The target was the energy transducer TonB from Vibrio, possibly represented by a single domain. The binder was an antibody Fv, with each chain numbered sequentially rather than by an antibody convention. All structures and outcomes described here were computed, and none was measured experimentally.

Target sequence: SQGGGAQLAGSGGPTPLATFQPQMPRKAAKAGIEKGVVLLEFTVNARGAVGDIKVLKEQPRRLGLGRAARKTVSKWIFKPKLVDGKPVSSRLSQEIEFSTN

Starting Fv: VH: DVQLQESGPSLVKPSQTLSLTCSVTGDSVSSGLWSWIRKFPGNRLEYMGYVFDEEYIYYNPSLKSRISITRDTSKNQYYLDLNSVTTEDTATYYCANGSLDYWGQGTLVTVSA VL: DIVLTQSPATLSVTPGNSVSLSCRASQSIRSNLHWYQQKSHESPRLLIKYASERVSGIPSRFRGRGRGTRFRLSINSVETEDFGMYFCQQSYYMPYTFGGGTKLEIK

Folding the sequences together gives this model.
């Protein structure tokens, strides 16, 4: 489904313009974490900017992964979805992976 | 057909501000991302940053307190300002779109006393 | 920053022969690796995006492959117009970074 499923940006919806990934937080790296994942839900508005970011899942917790993912995704820019040639707001979910390798 | 063209001085003295203009034709600066990249002697390329609009701007941390990228949608131009330059800022400067598939010709800027 | 290491620094090739250029990333960038050609006195030209997607208008003799940390650009039957510099660039992490380049030259 578009609201919370595996539907990705660019699959009939907004397409990425700048969707760079976060680095592993220093706190998590010092704790020996080599991989992590955060699931986010967010809005791409009609200009292509991101807002209303919710962290749906964070593993491991309490090591800064959710905060880093939110901060990074808040800076993402998309080409917005077009409906009848007009840009519209869209709601997306995205899994953000963290890795030290 | 999108075209980008850099303009500005070719020689700048140390400690001054390097200021360049990118003129865009065939697309609107008000839509999309607009980038600056530089190429040092010896073929090392550095991504400097982009402007999307006045709220969404990226600067390479290596240039943080020295760089400003702005735009003027009425002129269909965007700009690079690099403060407090040294001879190490000598490079060919390119403007490019966000996906880096359209580039200007490049302009060589030499920083010398 | 992600370091992209290109090898070899220089490739000498006789037109008609095939070559392969290497780009290695300091950590995984998945498929977010792009290849550019830059000839003398010209701006960079995008050849391949996302590791393997040839840009419209780029000859089929150019082929990209790879994922993760290791990427290659192949040029089958090199033509005289192919000589010049080749750069890889990653867009997975900010800042975007470029490799040091491979010079493709005649011989």
């Amino acid at each position: 489904s578009q609201g919370g499923g595996a539907q990705l940006a660019g699959s009939g919806g907004p397409t990425p313009l700048a969707t760079f990934q976060p680095q592993m937080p220093r706190k998590a790296a010092k704790a020996g974490i080599e991989k992590g994942v955060v699931l986010l839900e967010f809005t791409v508005n009609a200009r292509g900017a991101v807002g209303d970011i919710k962290v749906l899942k964070e593993q491991p917790r309490r090591l800064g992964l959710g905060r880093a993912a939110r901060k990074t995704v808040s800076k993402w820019i998309f080409k917005p979805k077009l409906v009848d040639g007009k840009p519209v707001s869209s709601r997306l979910s995205q899994e953000i992976e963290f890795s030290t390798n | 057909d999108v075209q980008l063209q850099e303009s500005g001085p070719s020689l700048v003295k140390p400690s001054q501000t390097l200021s360049l203009t990118c003129s865009v034709t065939g697309d609107s600066v008000s839509s999309g991302l607009w980038s600056w990249i530089r190429k040092f002697p010896g073929n090392r390329l550095e991504y400097m940053g982009y402007v999307f609009d006045e709220e969404y701007i990226y600067y390479n941390p290596s240039l943080k307190s020295r760089i400003s990228i702005t735009r003027d949608t009425s002129k269909n131009q965007y700009y690079l300002d690099l403060n407090s330059v040294t001879t190490e800022d000598t490079a060919t400067y390119y403007c490019a779109n966000g996906s880096l598939d359209y580039w200007g010709q490049g302009t060589l800027v030499t920083v010398s006393a | 920053d992600i370091v992209l290491t290109q090898s070899p620094a220089t490739l000498s090739v006789t037109p008609g022969n095939s070559v392969s250029l290497s780009c290695r990333a300091s950590q995984s960038i998945r498929s977010n690796l792009h290849w550019y050609q830059q000839k003398s006195h010209e701006s960079p030209r995008l050849l391949i995006k996302y590791a393997s997607e040839r840009v419209s208008g780029i000859p089929s003799r150019f082929r990209g492959r790879g994922r993760g940390t290791r990427f290659r650009l192949s040029i089958n039957s090199v033509e005289t117009e192919d000589f010049g510099m080749y750069f890889c660039q990653q867009s997975y992490y900010m800042p975007y970074t470029f490799g040091g380049g491979t010079k493709l030259e005649i011989k």

The site centred on target residues T15–Q21, running from strand into loop, together with R47–A49, K75, I77, K79 and the strand bearing E97. Each candidate was made from, and compared with, the best design up to that point, termed the reference.

## Candidate 1

Heavy-chain Y50V and F52E were combined with light-chain Q27S. In CDR-H2, Y50 had rested against target A18 and I77, and F52 against I77, while Q27 in CDR-L1 only grazed Q23 and the target's C-terminus. The model suggested that these substitutions severely hindered recognition. No reliable pose emerged. Stripping aromatic cover from I77 and placing a charge beside it may have been costly, although the individual effects could not be separated.

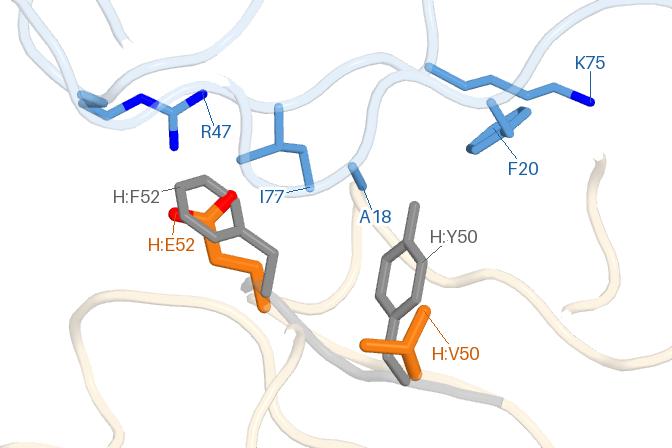
Heavy-chain Y50V and F52E on the reference pose near target A18 and I77, with old side chains gray, new ones orange and target residues blue. The close-ups each come from a single predicted structure, whose polar contacts are dashed; the description keeps to bonds found in a majority of the models.

## Candidate 2

Light-chain Y96K replaced a CDR-L3 tyrosine that lightly touched target L17 and A18. In silico, affinity declined sharply relative to the reference. The complex could not be modelled with confidence. Such light contacts did little to explain the loss, but the ring may have supported neighbouring loops in this background.

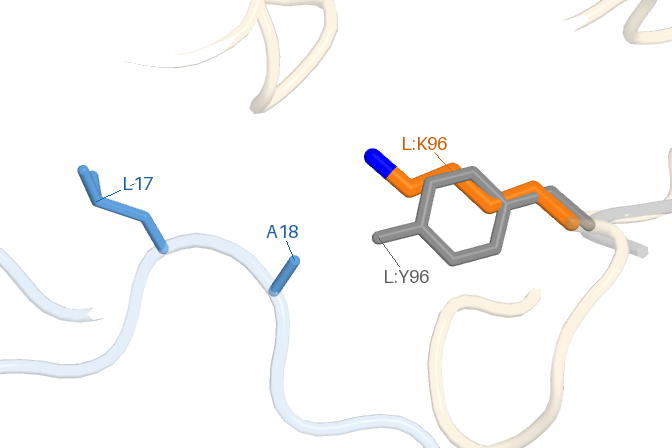
Light-chain Y96K on the reference pose near target L17 and A18.

## Candidate 3

Heavy-chain Y56D accompanied light-chain Y92N and M94L. Y56 had contacted target A49, Y92 had lain against Q21 with a hydrogen bond between their backbones, and M94 had contacted F20. Predicted binding strength was lower than for the reference. The pose was uncertain, and lost aromatic packing was a plausible but untested cause.

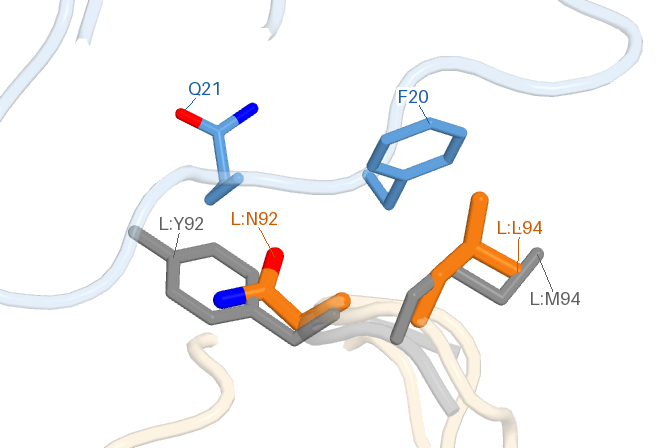
Light-chain Y92N and M94L on the reference pose near target F20 and Q21.

## Candidate 4

Heavy-chain F52L exchanged the ring lying against target I77 for a branched aliphatic group. Following this substitution, the modelled complex showed greatly impaired binding. No dependable pose was found. Hydrophobicity alone was apparently insufficient here, perhaps because leucine fitted the surface differently.

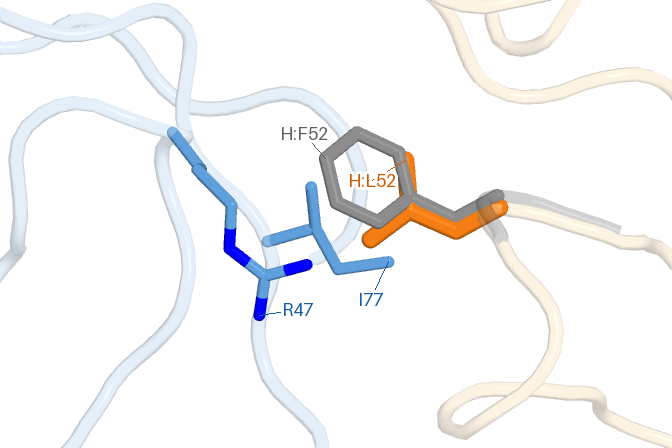
Heavy-chain F52L on the reference pose near target R47 and I77.

## Candidate 5

Heavy-chain G32N added a side chain at a CDR-H1 position that had no persistent target contact. Predicted recognition improved, and this candidate became the reference. N32 only brushed target L17, while heavy-chain Y56 gained packing against I77. The benefit may have been indirect, since replacing glycine can restrict a loop's flexibility.

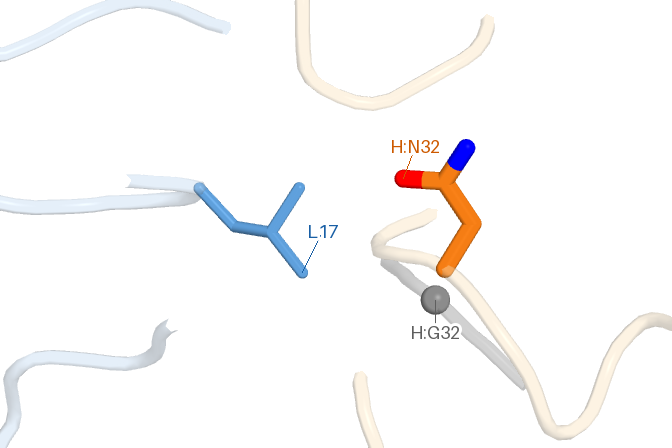
Heavy-chain G32N near target L17.

## Candidate 6

Heavy-chain S31R was combined with light-chain Y92F and Y96V. S31 had grazed target K79, Y92 had packed and hydrogen-bonded with Q21, and Y96 contacted Q2 in this reference. The variant was predicted to bind far less strongly, and its placement was unreliable. Repulsion between arginine and K79 or a cavity left by valine could have contributed, but neither was isolated.

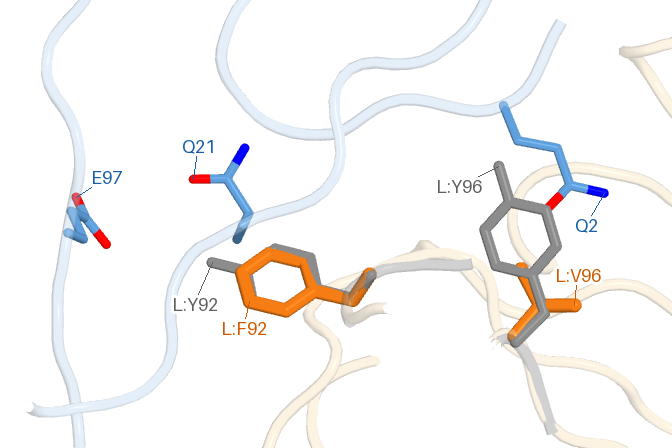
Light-chain Y92F and Y96V on the reference pose near target Q2, Q21 and E97.

## Candidate 7

Heavy-chain F52Y added a hydroxyl to the ring contacting target I77. The model suggested little effect on recognition, and the reference was retained. Y52 kept the I77 contact and hydrogen-bonded to the target R47 backbone, while heavy-chain L33 lost its packing against A18. These changes may have offset each other.

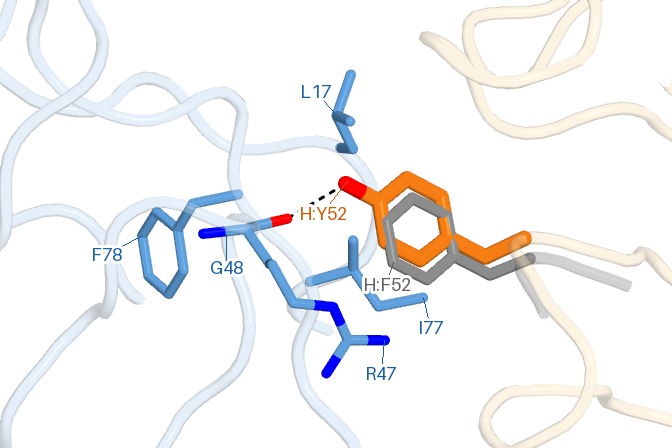
Heavy-chain F52Y near target R47, G48 and I77.

## Candidate 8

Heavy-chain S99E altered a CDR-H3 serine that had contacted target S1 and hydrogen-bonded through its backbone to Q2. In silico, affinity improved greatly, and the substitution was carried forward. E99 lay against target L17 and formed a salt bridge with K79. Trading contacts with a probably mobile terminus for charge pairing on a strand likely outweighed the packing lost at target A18, I77 and P22.

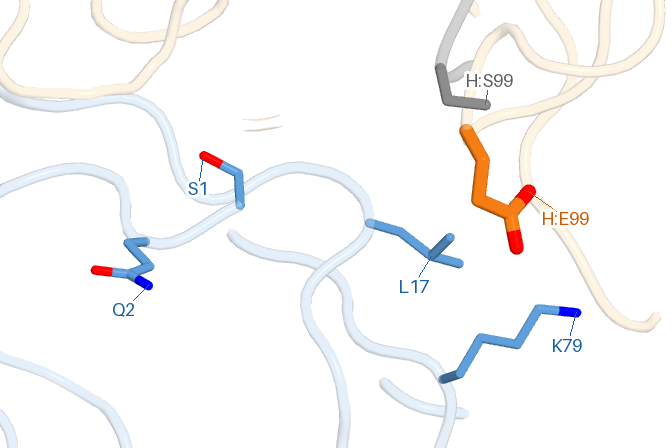
Heavy-chain S99E with target S1, Q2, L17 and K79.

## Candidate 9

Heavy-chain Y56H was combined with light-chain Y93N and Y96K. Y56 had contacted target A49, Y93 had lain against Q21 and Q23, and Y96 had grazed L17 and A18. Predicted binding strength was higher than for the reference, and all three substitutions were kept.

The pose shifted. H56 contacted target I77, while N93 and K96 hydrogen-bonded to the backbones of Q21 and L17, respectively. Heavy-chain F52 gained contact with G48 and Y58 with F20, and the light-chain S91 backbone bonded to T19. Losses included the E99–K79 salt bridge and the backbone-to-backbone bond between light-chain Y92 and target Q21. Polar pairing along the target backbone may have driven the gain. Y96K had fared badly alone in the starting design, so its effect apparently depended on context.

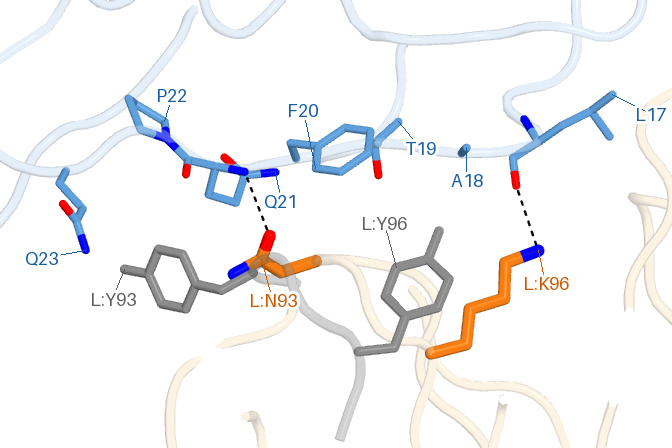
Light-chain Y93N and Y96K alongside target L17–Q23.

## Candidate 10

Heavy-chain F52H replaced a ring that now contacted target R47, G48 and I77. Following this substitution, modelled binding was essentially unchanged, and F52 was retained. H52 still lay against I77 and hydrogen-bonded to the R47 backbone, which may have compensated for its reduced packing.

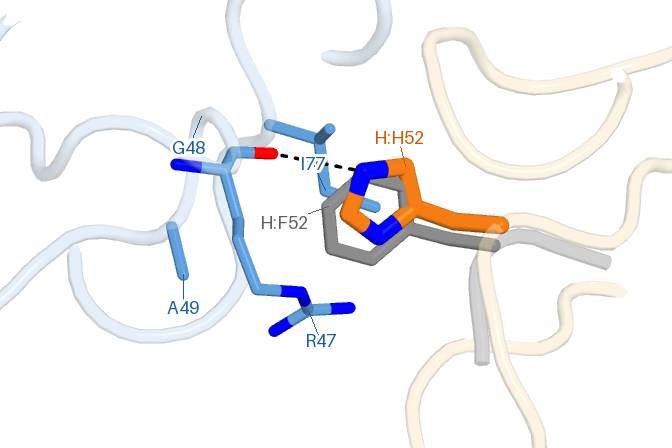
Heavy-chain F52H near target R47–A49 and I77.

## Candidate 11

Light-chain N93Y restored the original tyrosine in place of the asparagine that contacted target Q21 and bonded to its backbone. Predicted recognition was far poorer than in the reference. Y93 lay against Q21 and Q23 without that bond, and the pose shifted, pulling heavy-chain F52 from R47 and G48, and Y58 from F20. The E99–K79 salt bridge and the backbone pairing of light-chain Y92 with Q21 returned but did not compensate. This reversion isolated N93 as important in this background, probably for holding the pose.

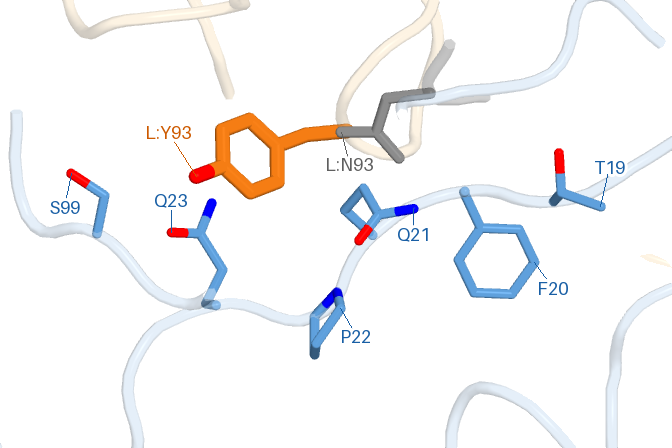
Light-chain N93Y near target T19–Q23.

## Candidate 12

Heavy-chain Y50F and Y58D were combined with light-chain Y50F. Heavy-chain Y50 had contacted target A18 and I77, Y58 had contacted F20, and light-chain Y50 in CDR-L2 had grazed A6, T15 and P16. The variant was predicted to bind about as strongly as the reference and was not adopted. Heavy-chain F50 covered A18, F20 and I77, D58 still touched F20, and light-chain F50 rested on T15. Both position 50 hydroxyls appeared dispensable, although compensation among the substitutions remained possible.

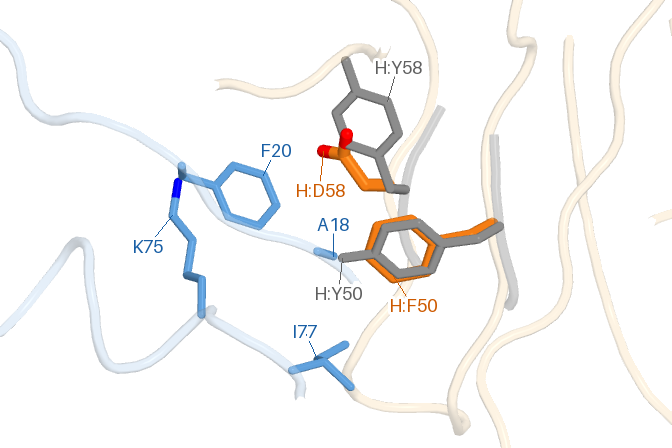
Heavy-chain Y50F and Y58D near target A18, F20, K75 and I77.

## Candidate 13

Heavy-chain F52K put a flexible, charged side chain in place of the ring contacting target R47, G48 and I77. The model suggested that recognition was largely unaffected, and the reference stood. K52 packed against I77 and hydrogen-bonded to the R47 backbone, while light-chain R30 gained a salt bridge and a hydrogen bond with target E95. Like tyrosine and histidine, lysine offered both packing surface and a donor. Leucine lacked a donor as well as a ring, though it was tested in an earlier background.

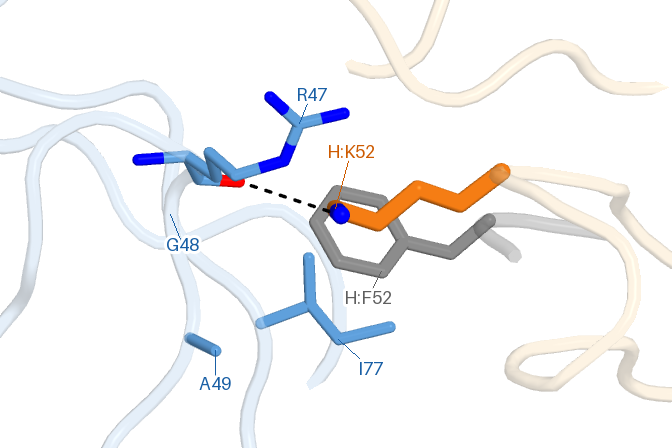
Heavy-chain F52K near target R47–A49 and I77.

## Candidate 14

Heavy-chain E99Y replaced the glutamate resting against target L17. In silico, affinity declined relative to the reference. Y99 contacted both T15 and L17, so lost packing was not an evident cause. A negative charge near target K79 may have remained useful even without a persistent salt bridge.

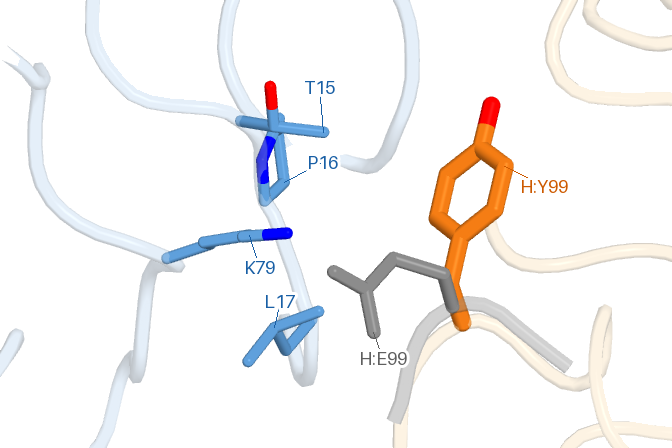
Heavy-chain E99Y near target T15, L17 and K79.

## Candidate 15

Light-chain N93M removed the amide that bonded to the target Q21 backbone. Predicted binding strength was lower than for the reference. M93 still touched Q21, but the hydrogen bond disappeared, as did that from the neighbouring Y92 backbone. The E99–K79 salt bridge again returned without rescuing the outcome. As with tyrosine, packing seemed an inadequate replacement for the short polar side chain.

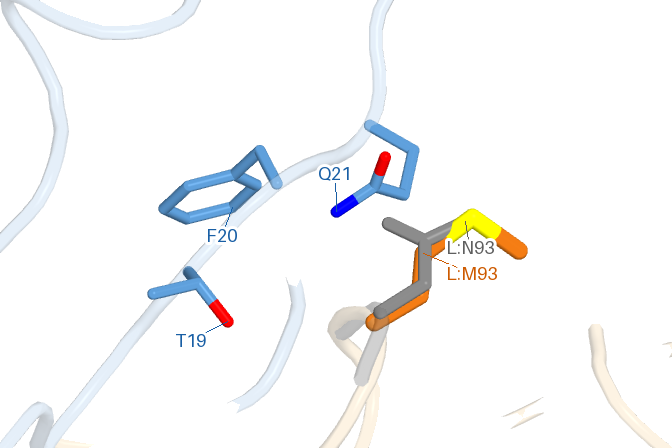
Light-chain N93M near target T19, F20 and Q21.

## Candidate 16

Light-chain Y50L replaced the tyrosine that lightly touched target A6, T15 and P16. Following this substitution, modelled binding was about the same, and the reference was kept. L50 made no persistent contact, and heavy-chain F52 lost its packing against G48. Light-chain position 50 therefore appeared peripheral.

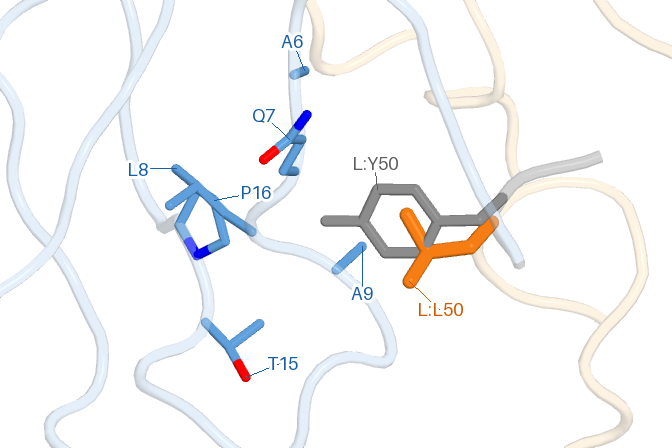
Light-chain Y50L near target A6, T15 and P16.

## Final design and site preferences

The best design was candidate 9, carrying heavy-chain G32N, Y56H and S99E with light-chain Y93N and Y96K. It was predicted to bind far better than the starting Fv, with a confidently modelled interface.

Final Fv: VH: DVQLQESGPSLVKPSQTLSLTCSVTGDSVSSNLWSWIRKFPGNRLEYMGYVFDEEHIYYNPSLKSRISITRDTSKNQYYLDLNSVTTEDTATYYCANGELDYWGQGTLVTVSA VL: DIVLTQSPATLSVTPGNSVSLSCRASQSIRSNLHWYQQKSHESPRLLIKYASERVSGIPSRFRGRGRGTRFRLSINSVETEDFGMYFCQQSYNMPKTFGGGTKLEIK

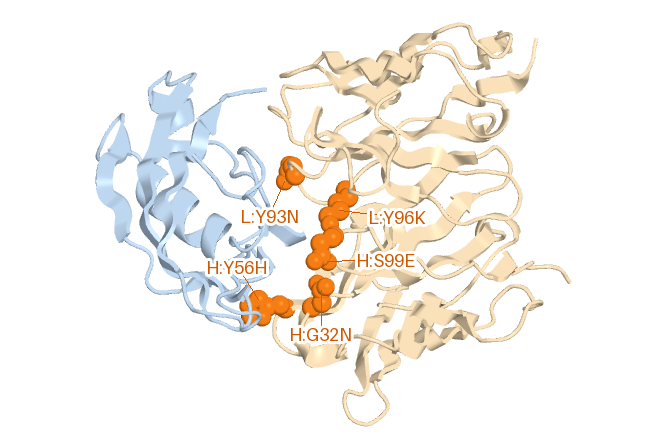
The final complex, with the target pale blue, the binder pale orange and side chains differing from the start as orange spheres.

The predictions favored nonpolar cover of target L17, A18, F20 and I77, supplied largely by heavy-chain L33, Y50, F52, H56 and Y58 and light-chain M94. Heavy-chain position 52 accepted phenylalanine or a side chain able to pack on I77 while bonding to the R47 backbone. Asparagine was preferred to glycine at heavy-chain 32, and glutamate to serine or tyrosine at 99, near target L17 and K79. Salt bridges from heavy-chain D53 to target R47 and light-chain R30 to E97 were also present, although neither residue was varied.

Along target L17–Q21, the predictions favored hydrogen bonding from CDR-L3, through the backbones of light-chain S91, Y92 and M94 and the side chains of N93 and K96. K96 was supported only alongside the other retained substitutions, whereas light-chain position 50 was permissive. The models argued against leucine at heavy-chain 52, removing both rings at heavy-chain 50 and 52 together, and exchanging the light-chain N93 amide for a larger, more hydrophobic side chain.